Engineer: How does a nanobody grip a surface where small hydrophobic side chains lie among charges of both signs? That is the problem on the strands and loops of this site on acyl-coenzyme A thioesterase THEM4, from an unclassified Chloroflexota bacterium.

The target: MRANELGLNFEHWCFACGRSNPIGLHLELVFARNRAEAQFVAERAHQGYDGIVHGGIVTALLDEVMGWAIFQQGIWAVTTRFTLTFRQPLHVGEAVVATGVLTRDRGRALDLRGEVRRAADDELLASADGTYVRMPEAQRVAMIEKYGDPAPALERLAVAMEKGTE

The starting nanobody: QVQLQESGGGLVQPGGSLRLSCAASGRLDDTAAYSWFRQAPGKEREFVATARPLLERTFYADSVQGRFTVSRDNAKNTVYLQMNSLKPEDTAVYYCAIPLPPRSDDDNSYWGQGTQVTVSS

Co-folded model of the target and the binder:
């Protein structure tokens, strides 16, 4: 499911997915239960060393897709711990796919894993492990007011998945 | 934990076709990416194809573009590589892989044991 199909408000200033942030990544996320992905092509404005994507950009990419991996379940969470392993440089102009996956639901805390791979040959460029903590109810309600209520689209998706599994 | 088993390899003449299968022992997430790689004797393992169902995108190595097709049967928990117009250069052991499993360790891919494809002129 594409993120814009959930009736969410993307007119905000999030660095990763916000449409209003002029220096943002403007990621277009797709997601399903326990998983999210985004295709990304870095520009010169995202580089650290000449032609090489800054590690902070890779961090933002992974944190975003990992957070979205639990969103289809209606889980709003914040990052509390995040560990990256950089295996190879990402190059400006190179198409990559970032993937986030829920690996363990421990109740209040959730363990997520993410990868950035080169689209052309599936080479692993970076990986991450993170711990995310569910927002308290009051904060979750405030987020829904600001960003939209995904419940109608999530309900339609749940019905489609039941019929599709036959 | 998912285990993968490739099958369908064999000996084929140039120009022929084969269909490789990769059966999973556990239930695969319908949205998980899957890949095919190959390794010829004395060479590094090389990329063949990746399908990403969630992105609705498929990526092929230049050497196989237009000749090979990946597909998946979710009901059978099986992924496929259809290989047409085979060339001697396609001779290799073929592996299927899942790049990101639901695990917490640093081993980011599950690999099958491989199936031999030999294209003999």
């Amino acid at each position: 499911m594409r993120a814009n199909e959930l009736g969410l408000n993307f007119e905000h200033w999030c660095f990763a997915c916000g449409r209003s942030n002029p220096i943002g990544l403007h990621l277009e996320l797709v997601f399903a239960r326990n998983r999210a992905e985004a295709q990304f092509v870095a520009e010169r404005a995202h580089q650290g060393y000449d032609g090489i994507v800054h590690g902070g950009i890779v961090t933002a990419l992974l944190d975003e897709v990992m957070g979205w991996a639990i969103f289809q379940q209606g889980i709003w969470a914040v990052t509390t711990r995040f560990t990256l392993t950089f295996r190879q440089p990402l190059h400006v102009g190179e198409a990559v796919v970032a993937t986030g996956v829920l690996t363990r639901d421990r109740g209040r805390a959730l363990d997520l894993r993410g990868e950035v791979r080169r689209a052309a040959d599936d080479e692993l460029l970076a990986s991450a492990d993170g711990t995310y903590v569910r927002m308290p109810e009051a904060q979750r309600v405030a987020m829904i007011e600001k960003y939209g209520d995904p419940a109608p689209a999530l309900e339609r998706l749940a019905v489609a998945m039941e019929k599709g599994t036959e | 934990q998912v285990q993968l088993q490739e099958s369908g390899g064999g000996l084929v003449q140039p120009g022929g076709s084969l269909r490789l299968s990769c059966a999973a022992s556990g239930r695969l997430d319908d949205t998980a990416a899957y890949s095919w790689f190959r390794q010829a004797p004395g060479k590094e393992r090389e990329f063949v194809a990746t399908a990403r169902p969630l992105l609705e995108r498929t990526f092929y190595a230049d050497s196989v573009q237009g000749r090979f097709t990946v597909s998946r049967d979710n009901a059978k928990n099986t992924v496929y590589l259809q290989m047409n117009s085979l060339k001697p250069e396609d001779t290799a052991v073929y592996y299927c892989a899942i790049p990101l499993p639901p695990r917490s360790d640093d081993d980011n891919s599950y690999w099958g044991q491989g199936t031999q494809v030999t294209v003999s002129s």

Analyst: All structures and outcomes here are model predictions, and none is a measurement. Numbering is sequential along each chain, with no antibody scheme. Initially, the binder's L54 and L55 lie against target V30 and E37, its R52 forms salt bridges with target E37 and D122, and its CDR3 reaches target V101 and R117.

Engineer: True or false: R52Y+P99R makes the nanobody a weaker binder.

Analyst: False, it is predicted to bind more strongly, and becomes the current lead. In CDR2, Y52 keeps the packing on target V97 but gives up both salt bridges. In CDR3, R99 now pairs with target D122 while still lying against target R117. The acid may be better served from CDR3, but neither substitution can be credited alone.

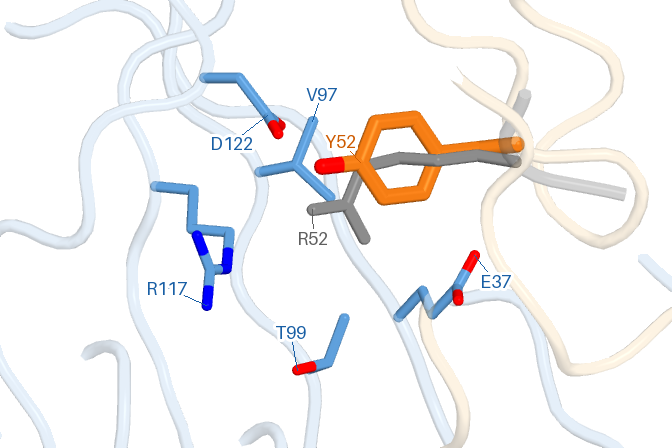
R52Y near target E37, V97, R117 and D122, with the old side chain gray, the new one orange and target residues blue. These views use one predicted model apiece and draw its polar contacts as dashes; a bond that most other predictions lack is treated as absent in the text.

Engineer: Will the target be bound less tightly after S109T?

Analyst: No, about equally tightly in the model, so the lead stays. Neither serine nor threonine holds a steady target contact at this CDR3 position, which probably leaves the extra methyl with little to do.

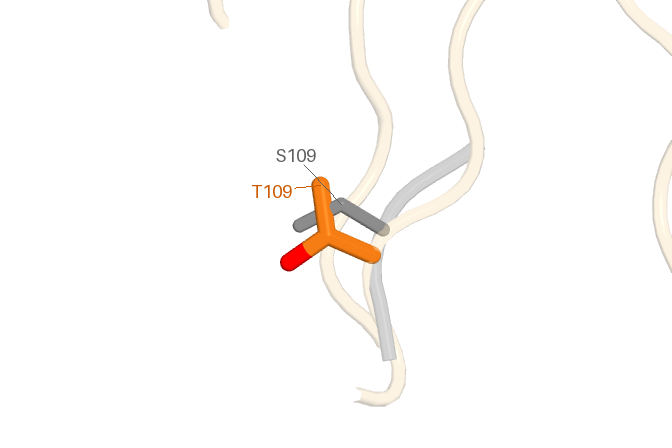
S109T, with no target residue close enough to draw.

Engineer: After L54Y+P102L, does binding go down?

Analyst: Yes, predicted binding falls sharply. The binder's L54 in CDR2 packs against target V30, F31, A32, R35 and E37. Tyrosine keeps only A32 and R35, hydrogen bonding to the latter. In CDR3, L102 retains proline's contacts and adds target R113. A bulky ring fitting the leucine's patch poorly is a plausible cause, though losing proline's stiffness could also matter.

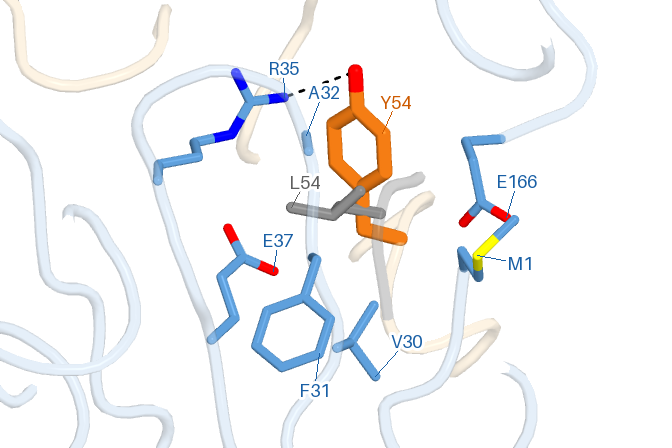
L54Y beside target V30, F31, A32, R35 and E37.

Engineer: Is R99I something I'd regret ordering, binding-wise?

Analyst: Probably; predicted binding gets much worse. Isoleucine still touches target R117 and D122, but cannot form the salt bridge. New hydrogen bonds elsewhere do not compensate. This single substitution suggests that pairing with D122 is worth more than escaping the like charge of R117.

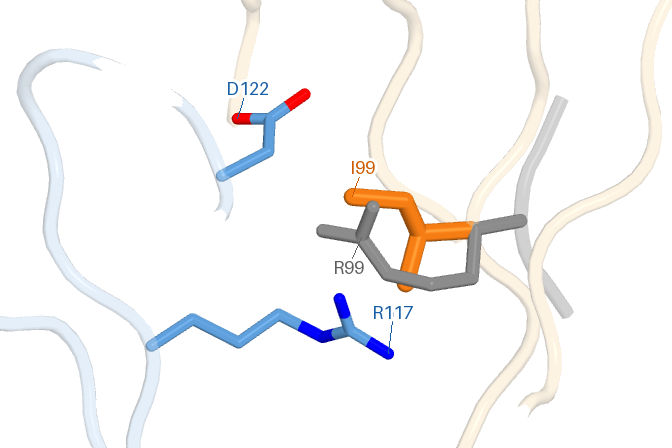
R99I beside target R117 and D122.

Engineer: True or false: T31S+L55N weakens binding.

Analyst: True, it is predicted to become far weaker. S31 in CDR1 still hydrogen bonds to target R35, much as threonine does. The larger change is in CDR2, where L55 packs against target V30, E37, A38 and V97. Asparagine keeps only the V30 packing and makes a backbone hydrogen bond to E37. Lost hydrophobic contact is the likelier cause, though the pair leaves that unproven.

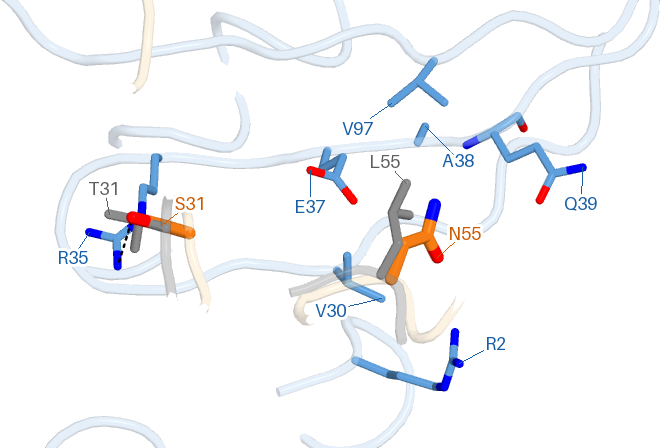
L55N and T31S, with target V30, R35, E37, A38 and V97.

Engineer: Will the target be held less tightly after L55F?

Analyst: Yes, far less tightly by prediction. The model cannot place this design reliably, so there are no new contacts to read. Hydrophobicity alone is evidently insufficient: the space by target V30 and V97 may suit a branched leucine better than a broad, flat ring.

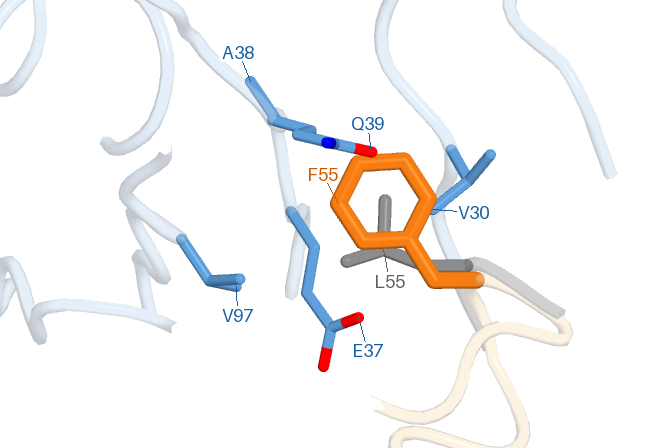
L55F near target V30, E37, A38, Q39 and V97.

Engineer: Does binding drop with R57S+P101A?

Analyst: No, predicted binding goes up instead, and this design becomes the current lead. R57 in CDR2 hydrogen bonds to target Q39 but sits near the positive target R2. Serine removes that like charge and only grazes Q39. In CDR3, A101 keeps proline's contact with target V101 and loses the one with R35. Reduced repulsion or a freer loop could explain the gain.

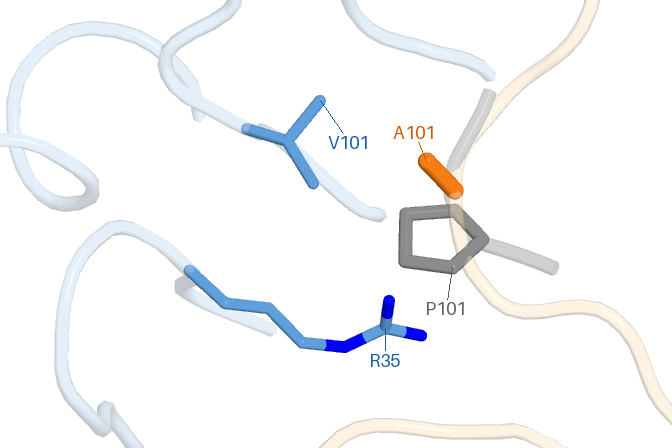
P101A beside target R35 and V101.

Engineer: Would I regret ordering P102Y+D106L?

Analyst: Probably; modelled binding gets worse. The binder's P102 lies against target T99, V101 and the stretch from R113 to E115, whereas tyrosine finds no lasting contact. Also in CDR3, D106 has a salt bridge with target R117, which leucine trades for packing on R113. Either loss could be responsible.

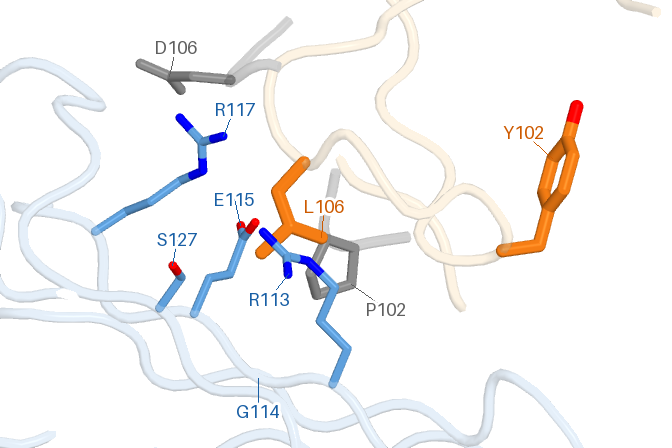
P102Y and D106L near target R113, E115 and R117, with the old binder laid onto the new pose.

Engineer: True or false: A101P+S104Y makes a weaker binder.

Analyst: True, it is predicted to be weaker. The restored proline touches target V101 just as alanine does. At binder position 104, a backbone hydrogen bond to target R87 gives way to tyrosine packing on target R104, and the binder's P102 loses target E115. CDR3 may be seated less well, through either substitution.

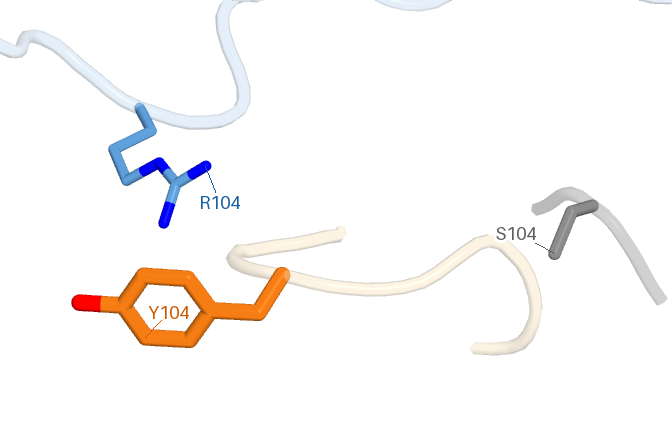
S104Y beside target R104, with the old binder laid onto the new pose.

Engineer: Will the target be bound less tightly after L55G+P102H?

Analyst: Yes, much less tightly in the prediction. Glycine has no side chain to cover target V30, A38 and V97, and makes only a backbone hydrogen bond to E37. Histidine scarcely reaches target V101, where proline packs broadly. Both loops lose packing, which probably explains the size of the drop.

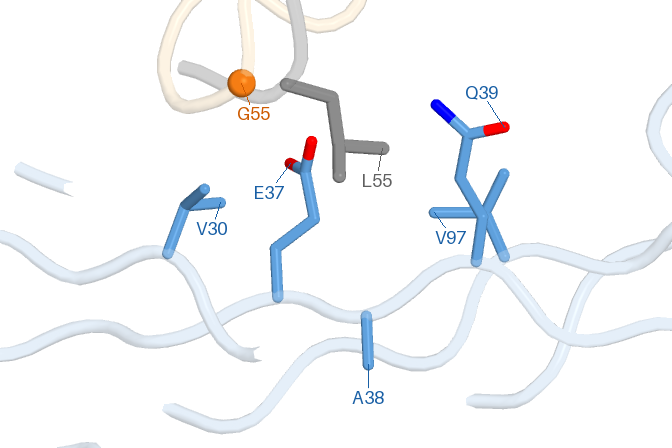
L55G near target V30, E37, A38, Q39 and V97.

Engineer: After S35Y+Y52L, does binding go down?

Analyst: Yes, it is predicted to go down a long way. Y35 in CDR1 hydrogen bonds to and packs on target D122, which serine hardly reaches. L52 keeps tyrosine's contact with target V97. The binder's T31 loses its backbone hydrogen bond to target R35, but the contacts do not really explain so large a fall.

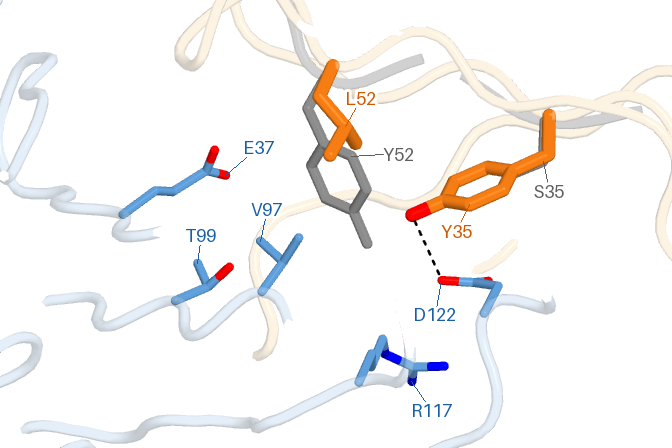
Y52L and S35Y, with target E37, V97, R117 and D122.

Engineer: Is Y52N+L54G an order I'd regret?

Analyst: Probably; predicted binding is far worse, and no dependable pose emerges. These substitutions remove the ring that rests on target V97 and the leucine that covers target V30, F31 and A32. CDR2 presumably has too little nonpolar surface left to settle there.

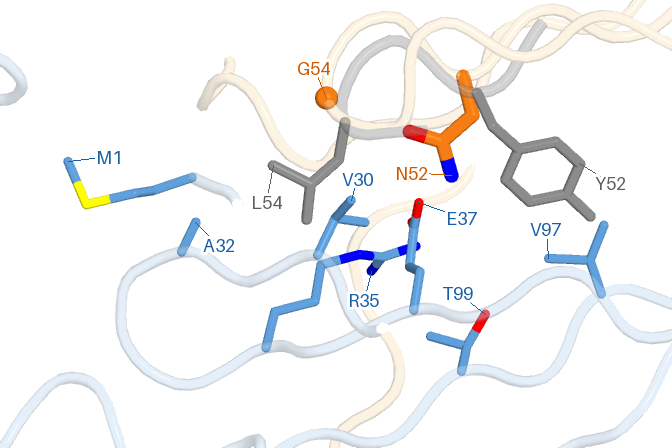
L54G and Y52N near target V30, A32, E37 and V97, with the variant laid onto the earlier design's pose.

Engineer: True or false: T31D+R99M weakens binding.

Analyst: True, predicted binding is far weaker, and the placement is too uncertain to describe. In the current lead, R99 forms salt bridges with target E115 and D122, which neutral methionine cannot do. That fits the isoleucine result, although putting an acid in place of T31, whose backbone bonds to target R35, may contribute too.

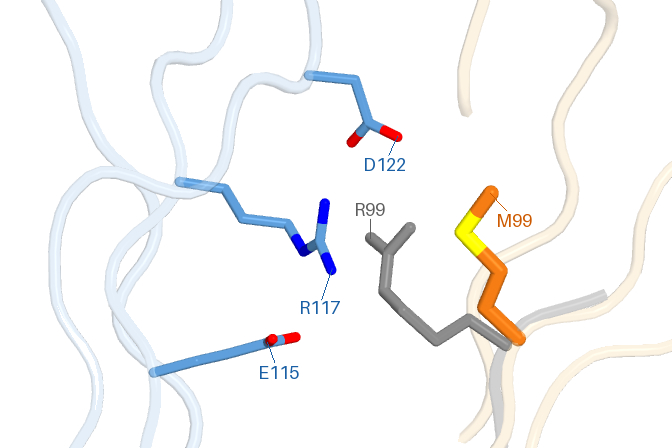
R99M near target E115, R117 and D122, with the variant laid onto the earlier design's pose.

Engineer: Will the grip on the target loosen after Y52P?

Analyst: Yes, greatly, in the model. Proline loses the packing on target V97 and only brushes E37. The binder's neighboring P53 gains contacts with target R35 and E37, to little avail. Two consecutive prolines may reshape CDR2, besides leaving position 52 with little reach.

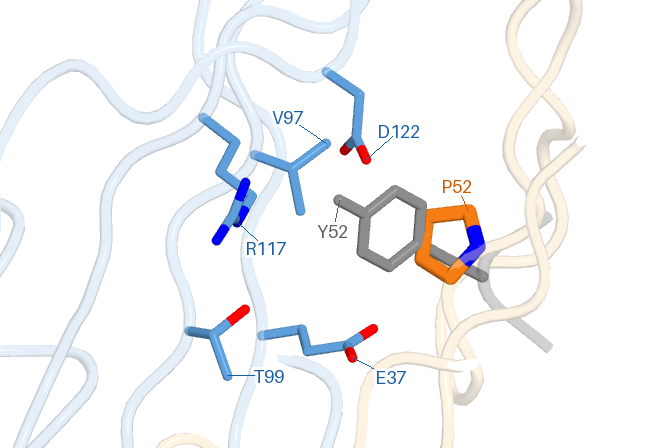
Y52P near target E37, V97, R117 and D122.

Engineer: And with T31V, does binding fall?

Analyst: No, it is predicted to rise, making this the current lead. Replacing the hydroxyl with a methyl loses the backbone hydrogen bond to target R35, which valine barely reaches. However, the whole pose shifts. Binder T50 and Y52 gain hydrogen bonds to the backbone of target A120 and R118, respectively, and framework F37 meets target D121. The benefit seems to come from this reseating, despite some lost packing by binder F47 and F59.

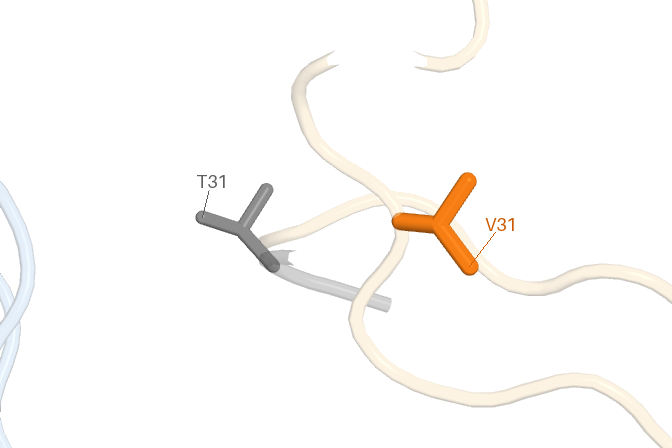
T31V, with the old binder laid onto the new pose and no target residue close enough to draw.

Engineer: Would I regret ordering P102T?

Analyst: Not really; predicted binding is about unchanged, and the lead stays. In the shifted pose, proline touches only target V101, and threonine makes no steady contact. That bit of packing appears dispensable here.

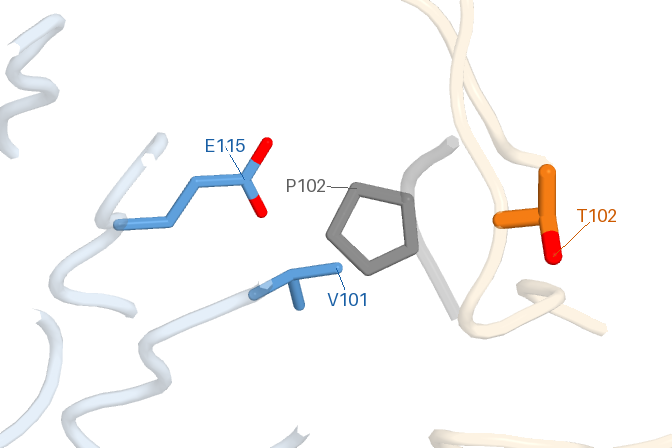
P102T near target V101 and E115.

Engineer: True or false: A32V+Y52R makes a weaker binder.

Analyst: False; its predicted binding barely shifts, so the lead is kept. V32 in CDR1 packs on target R35, which alanine only skims. Like tyrosine, R52 packs on target V97 and A119 and hydrogen bonds to the backbone of R118 and A119. The hydrogen bond to target D122 becomes a salt bridge. Either long side chain seems able to do this job.

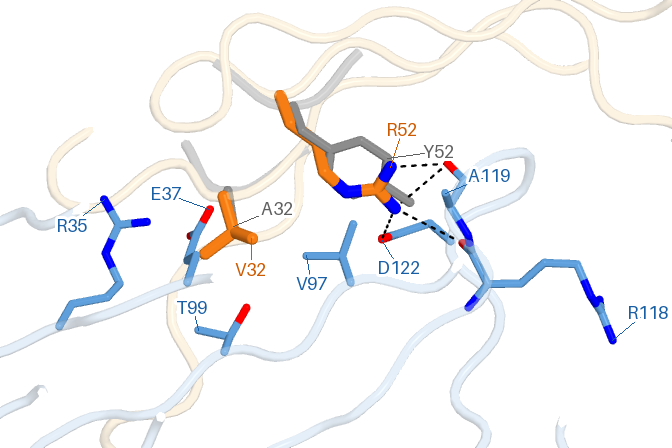
Y52R and A32V, with target R35, V97, R118, A119 and D122.

Engineer: Will the target be bound less tightly after A32V+S57R?

Analyst: No, about equally tightly in the model, so neither is carried forward. V32 again packs on target R35, while binder A101 loses that contact, perhaps an even trade. Arginine at 57 hydrogen bonds to target Q39, as serine does in this pose. This cautions against crediting the earlier gain to R57S alone.

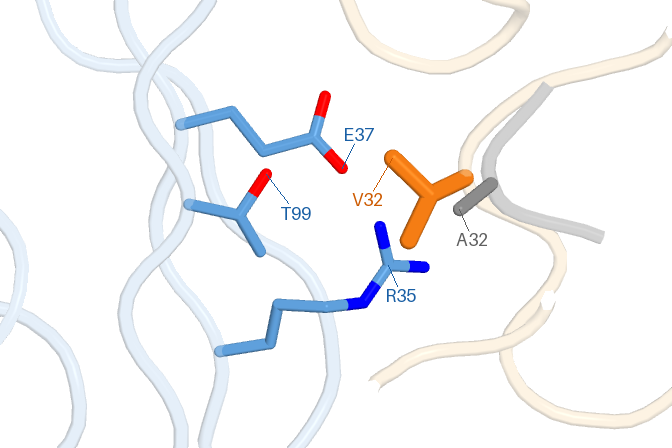
A32V near target R35, E37 and T99.

Engineer: Which design comes out best overall?

Analyst: The one carrying T31V+R52Y+R57S+P99R+P101A. It is predicted to bind far better than the start, and its modelled interface is confident.

Its sequence: QVQLQESGGGLVQPGGSLRLSCAASGRLDDVAAYSWFRQAPGKEREFVATAYPLLESTFYADSVQGRFTVSRDNAKNTVYLQMNSLKPEDTAVYYCAIRLAPRSDDDNSYWGQGTQVTVSS

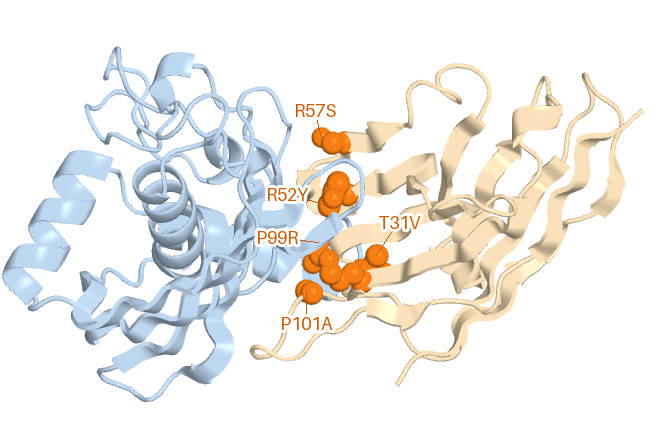
The final complex, with the target pale blue, the binder pale orange and side chains that differ from the start as orange spheres.

Engineer: So what does this target want from a binder?

Analyst: The predictions favor leucines at binder positions 54 and 55, covering target V30, F31, A32 and V97, with the clearest evidence at 55. They favor arginine at 99 to pair with target D122, even beside R117. Position 52 suits a long side chain, tyrosine or arginine, that both packs on target V97 and donates hydrogen bonds to the R118 and A119 backbone. Valine at 31 favors a pose in which binder F37, F47 and T50 meet target A120 and D121.

Binder positions 57 and 109 look more tolerant, as does 102 for a small replacement in the final pose. The predictions argue against aromatic, polar or absent side chains at 54 and 55, a neutral residue at 99, and proline or other shorter residues at 52, though several of those warnings rest on paired substitutions.